Student: The target is a bacterial transposase IS200-like domain-containing protein, or possibly one domain of it: MRYRRFYQTGGTYFFTVVADKRQKILTDETVRSALRQAVMTVRERYPFEIEAWVLMPDHLHTIWCLPENDAAYSERWRQIKRYSQYLIGGECRLWQKRFWEHTIRDETDFIHHFNYLHFNPVKHGYVGQVSDWPFSTFHRYVKQGIYPKHWGGSNVDFSIKYDE

The starting design is a 64-residue minibinder: MPDFIFFILFFRRARRFLRYKKNRKVPVKDLARFKSFFRKNAKYFNPAQKRWMREILERMEKAI

Modelled complex:
């Protein structure tokens, strides 16, 4: 079946967002809680769907699907960064100002980024198995039968490169 | 071909379809496309995936 017109949605985007100075703080409970709350709050006002996410100590990846006729992902990130910074408090900047975006072109492109995202903790050497990393959508998709639990061994090939 | 790839594609398509149908009826033609995809690719799915796919198809049928 073709993925086409009866899906009247906006674009699908892959993001990389980086902690300021690449500080390894994004997996800290306080930061994770603030980020979760900021995302929830922004989604109430500026709807979007989160297809997948992974949180690394110094950066994150996520795939969003925005509503039809809505490409305002930059405003959503501005609000998320602003609110998460507010919730954390203090004087230290949490986020780099810049983020990276890739517009997902088709289903093959989606699959590549979906797998790349979930494999990221092994790619960066934080764990030997994808299932050992708690800060991603992987476990949700294992429960749903989408990934086998032991997916993501050394035989996963990625030709995609991003500044991470 | 790994069975999880076919399931990822079906799941994403169905989930997006259901997400954006709140005030719209599901066209019979589109439901038939999802049923055909399931039938043609069933051999690539494990029992839990098949259960999930049937539940999704039932929800679509109720929305026509």

What is the site like?

Tutor: It includes the target's helical residues Glu107, Phe110, Ile111 and Phe114, strand residues Thr12, Glu49 and Glu51, and loops around Tyr7, Pro67 and Ile146. The starting binder has no reliable pose. All structures and binding changes here are computed, and none is confirmed by measurement.

Student: What does F4K+D30E do to the binder?

Tutor: It is predicted to weaken binding. An aromatic ring in helix 1 becomes a positive charge, and an acidic side chain in helix 2 lengthens. Neither design has a dependable pose, so contacts cannot explain it. The starting design remains the parent, the best so far, on which each step builds.

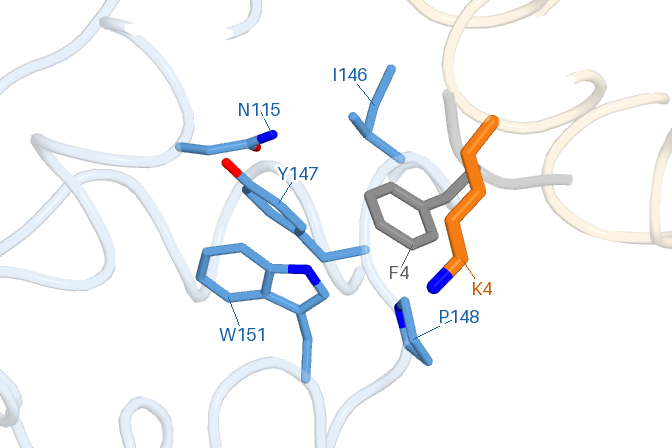
F4K near the target's Ile146, Tyr147 and Pro148, with the old side chain gray, the new one orange and target residues blue. In every panel, a dashed line is a polar contact in that particular model; the text follows the consensus of the predictions, so the two can differ.

Student: And R15F+R33S?

Tutor: That is a predicted loss. The binder gives up positive charges in helices 1 and 2, for a ring and a small hydroxyl respectively. Its placement stays uncertain, leaving the cause unknown and the parent unchanged.

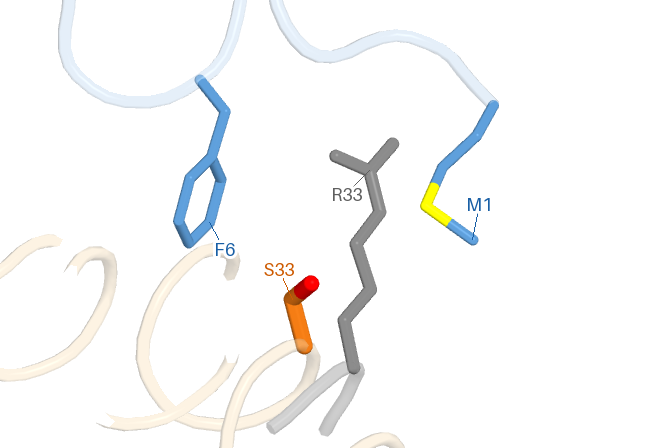
R33S with the target's Met1 and Phe6.

Student: What about I5Q+I8L?

Tutor: The modelled interface improves, and a confident pose appears. In helix 1, the binder's Leu8 nestles against the target's Phe110, Phe114 and Ile146. Its Gln5 lies against the target's Ile111 and Asn155, hydrogen-bonding to the latter. Leucine plausibly suits that oily patch, and glutamine its polar rim, though the credit cannot be divided. This becomes the parent.

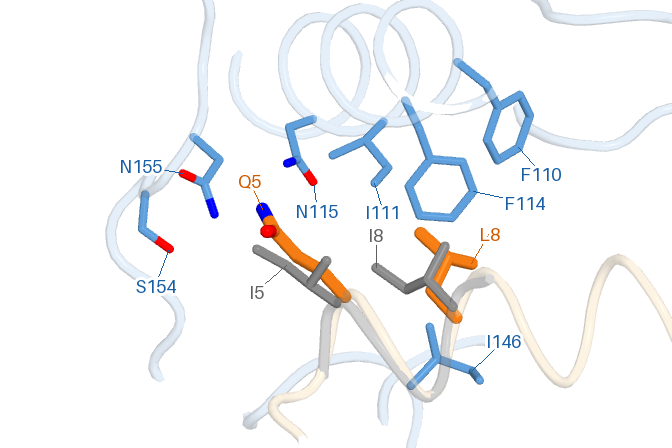
I5Q+I8L with the target's Phe110, Ile111, Phe114, Ile146 and Asn155.

Student: How does L9K+K21F fare?

Tutor: It is less likely to bind, by the model, and is dropped. The binder's Leu9 rests on the target's Glu107 and Ile111 in the parent, while its Lys21 has no lasting contact. After the change the pose is uncertain. A charge beside the target's Ile111 may be unwelcome, but either mutation could be responsible.

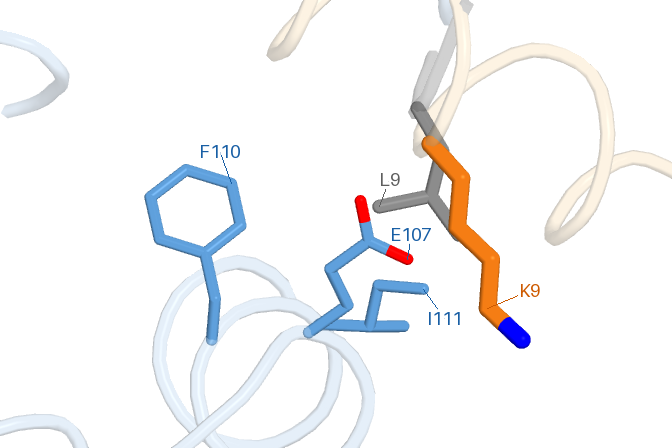
L9K with the target's Glu107, Phe110 and Ile111.

Student: What happens with L8I+R15L?

Tutor: Predicted binding weakens, and the pose becomes unreliable. Isoleucine branches closer to the backbone than the binder's Leu8, which could spoil the fit against the target's Phe110 and Phe114. Replacing the binder's Arg15 also removes a salt bridge to the target's Glu51. Neither mutation is kept.

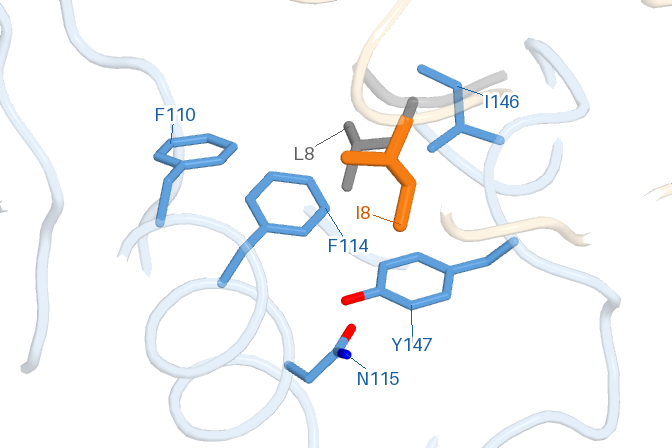
L8I with the target's Phe110, Phe114 and Ile146.

Student: And L8I+R16Y?

Tutor: The modelled interface deteriorates, again leaving no clear pose, so the parent stays. The binder's Arg16 only grazes the target's Thr9, Gly10, Thr12, Glu51 and Cys65, and tyrosine puts a rigid ring in its place. Isoleucine at binder position 8 recurs in these losses, which is suggestive, but each time it has company.

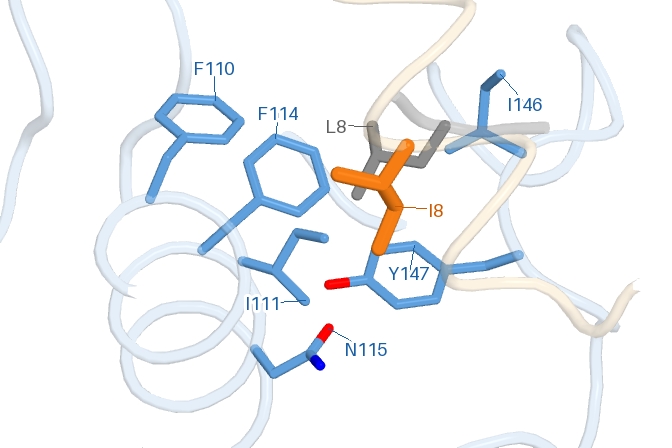
L8I with the target's Phe110, Ile111, Phe114 and Ile146.

Student: What does R12W do?

Tutor: It brings a large predicted loss and is discarded. The binder's Arg12, in helix 1, hydrogen-bonds to the target's Thr12, forms a salt bridge with Glu51 and leans on Phe110. Tryptophan offers packing surface but no charge, and has no dependable pose. Arginine probably fits because it serves polar and nonpolar neighbors at once.

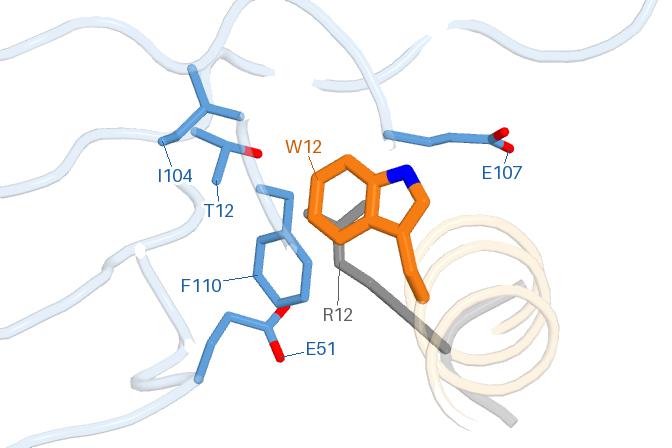
R12W with the target's Thr12, Glu51 and Phe110.

Student: How about R16S?

Tutor: The model makes this less likely to bind, so the binder keeps Arg16. With serine the pose is uncertain. Arginine's faint contacts around the target's Thr12 and Glu51 hardly explain that, although its reach or its charge near the glutamate may help.

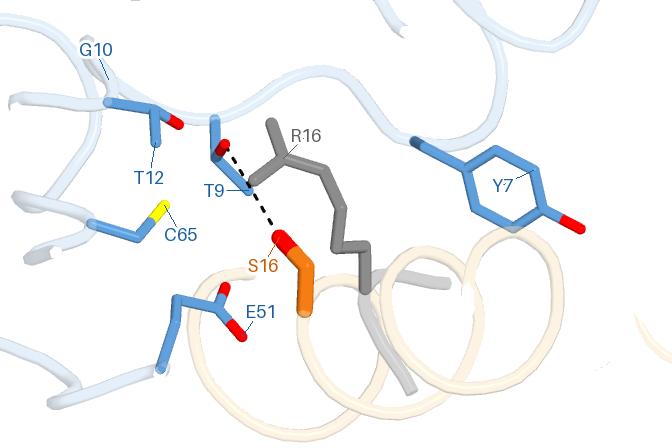
R16S with the target's Thr9, Gly10, Thr12, Glu51 and Cys65.

Student: What comes of F7Y+R15K?

Tutor: Predicted binding is essentially unchanged. The binder's Tyr7 keeps phenylalanine's packing on the target's Gly145 and Ile146 and adds a hydrogen bond to the backbone of Gln144. The binder's Lys15, however, loses arginine's salt bridge to the target's Glu51.

The pose shifts too. The binder's Phe11 meets the target's Gln144, its Asp30 and Arg33 meet the target's Phe6, and its Gln5 loses the hydrogen bond to the target's Asn155. Gains and losses may cancel, and the parent stands.

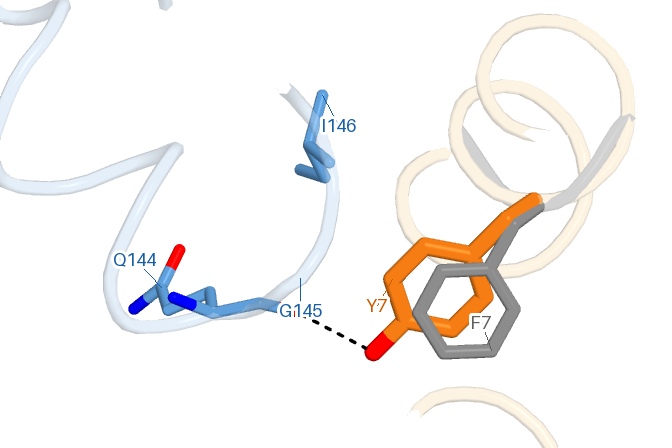
F7Y with the target's Gln144, Gly145 and Ile146.

Student: And R12Q?

Tutor: It is predicted to weaken binding sharply, with no trustworthy pose, and is set aside. Glutamine can hydrogen-bond, but it is shorter than arginine and cannot form a salt bridge with the target's Glu51. Since tryptophan also fares poorly here, neither polarity nor bulk alone seems to replace a long, positive side chain.

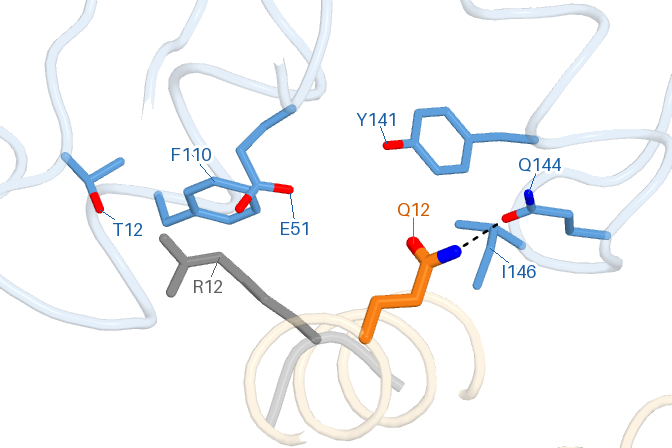
R12Q with the target's Thr12, Glu51 and Phe110.

Student: What about R19K+Y20H?

Tutor: The pair gives a predicted loss and is not carried forward. Farther along helix 1, the parent's Arg19 lies against the target's Glu49, and its Tyr20 against the target's Tyr7 and Gln8. Both replacements are smaller and may cover less surface, but the resulting pose is too uncertain to tell.

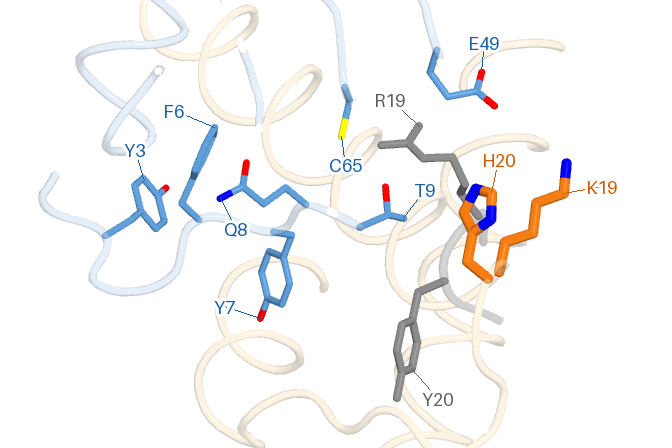
R19K+Y20H with the target's Tyr7, Gln8 and Glu49.

Student: How does L8W+F17V turn out?

Tutor: The modelled interface deteriorates badly, with no reliable pose, and the parent is retained. Tryptophan adds considerable bulk where the binder's Leu8 meets the target's Phe110, Phe114 and Ile146. Valine removes the ring of the binder's Phe17, which only brushes the target's Tyr3. Crowding is plausible, but this step cannot separate the mutations.

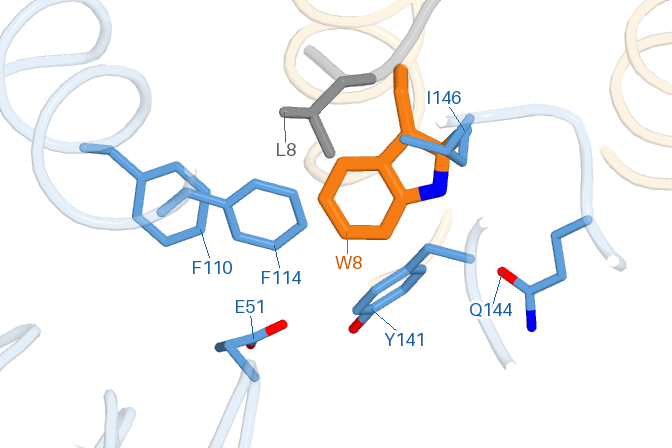
L8W with the target's Phe110, Phe114 and Ile146.

Student: What does R19G do?

Tutor: It is predicted to weaken binding and is dropped. Glycine removes the side chain that rests on the target's Glu49, and the pose becomes uncertain. Lost packing could explain it, as could glycine's tendency to loosen a helix.

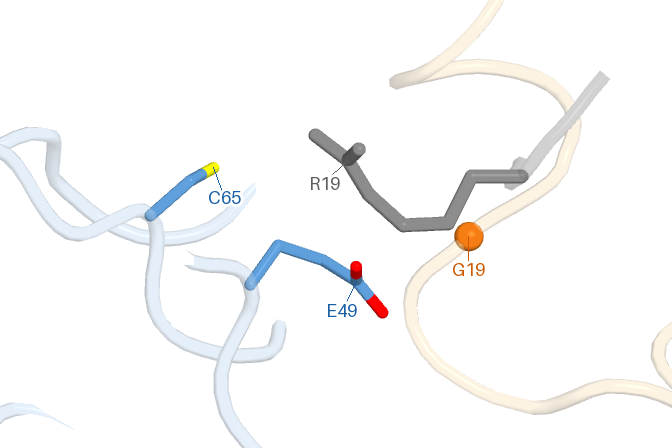
R19G with the target's Glu49 and Cys65.

Student: And F17Y+A48T?

Tutor: This is a predicted gain, and the new parent. Where phenylalanine just skims the target's Tyr3, the binder's Tyr17 packs against the target's Phe6 and Tyr7. In helix 3, the binder's Thr48, like alanine, scarcely reaches the target's Lys143, Gln144 and Gly145. Aromatic packing is a plausible benefit, though neither mutation is isolated.

Elsewhere, the binder's Phe4 trades the target's Trp151 for Gly145, and the binder's Phe11 and Arg12 gain packing on the target's Gln144 and Glu51, respectively. The binder's Gln5 hydrogen bond and Arg15 salt bridge disappear, so neither seems essential.

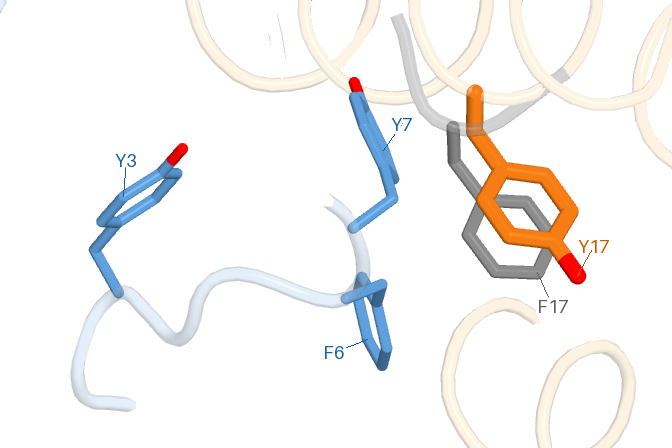
F17Y with the target's Tyr3, Phe6 and Tyr7.

Student: What about L8W by itself?

Tutor: The design is far less likely to bind, by the model, so leucine stays. The binder's Trp8 keeps leucine's partners and also reaches the target's Tyr141. The binder's Phe4 regains the target's Trp151, and its Arg19 forms a salt bridge with the target's Glu49. But the binder's Phe4 and Phe7 leave the target's Gly145, and its Arg16 loses a hydrogen bond that this parent makes to the target's Thr12. The larger ring may unseat the helix despite touching more.

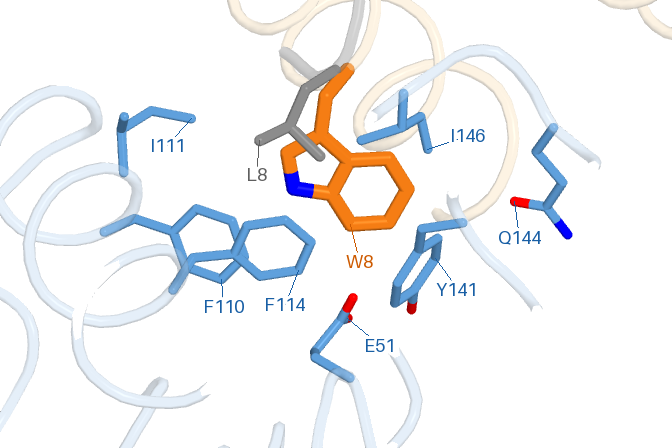
L8W with the target's Phe110, Phe114, Tyr141 and Ile146.

Student: And R19Y?

Tutor: It is predicted to strengthen binding and is kept. The binder's Tyr19 rests on the target's Glu49, as arginine does. The binder's Arg15 gains a hydrogen bond to the target's Tyr141, and its Tyr20 packs on the target's Gly10 and hydrogen-bonds to that backbone. Meanwhile, the binder's Phe11 leaves the target's Gln144, and its Arg16 loses a salt bridge to the target's Glu51. Taken with the glycine and lysine variants, this suggests that a broad side chain matters more here than positive charge.

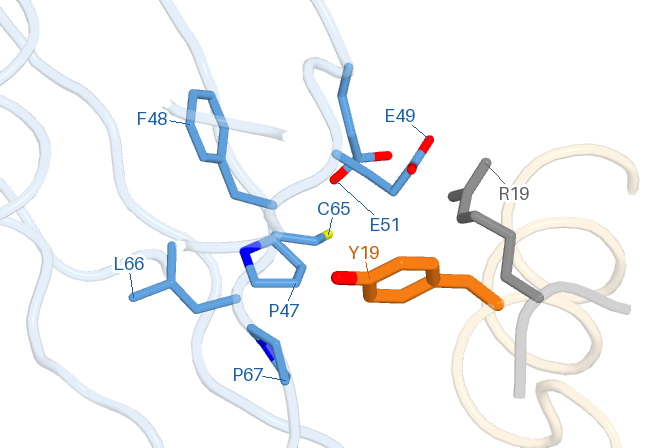
R19Y with the target's Glu49, Cys65 and Pro67.

Student: Which design is best overall?

Tutor: This last one, carrying I5Q+I8L+F17Y+R19Y+A48T. It has a confident modelled interface and is predicted to bind far better than the start.

Its sequence is: MPDFQFFLLFFRRARRYLYYKKNRKVPVKDLARFKSFFRKNAKYFNPTQKRWMREILERMEKAI

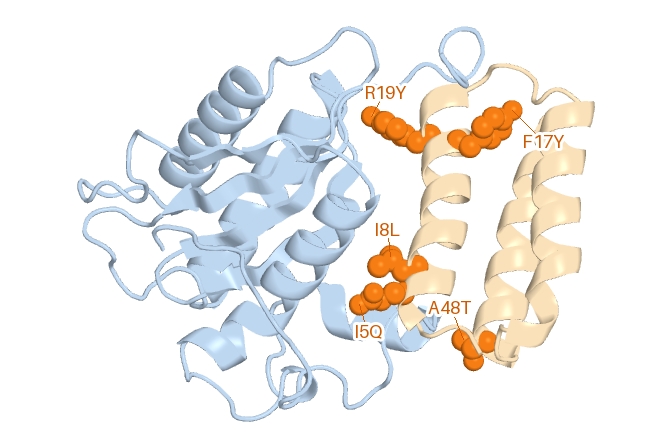
The final complex, with the target pale blue, the binder pale orange and side chains that differ from the start as orange spheres.

Student: So what does this target want from a binder?

Tutor: The predictions favor an interface carried mainly by helix 1. Binder position 8 suits leucine, a medium-sized hydrophobic residue, against the target's Phe110, Phe114 and Ile146. Position 12 calls for arginine, linking the target's Thr12, Glu51 and Phe110. Arginine at 16 is preferred to serine, and tyrosine at 19 to arginine or glycine. With less direct evidence, the predictions support the binder's Gln5 and Leu9 on the target's Ile111, its Tyr17 on the target's Tyr7, and its Tyr20 bonding to the target's backbone at Gly10 and Leu66.

Other modelled contacts are not tested singly. The binder's Phe4, Phe7 and Phe11 cover the target's Ile146 loop, with the binder's Gln49 and Trp52 hydrogen-bonding to the backbone nearby. Its Arg13 and Arg24 form salt bridges with the target's Glu107 and Glu68.

The predictions most strongly disfavor tryptophan at binder position 8 and tryptophan or glutamine at 12. They also warn against shrinking 16 or 19 and, more tentatively, against isoleucine at 8 or lysine at 9.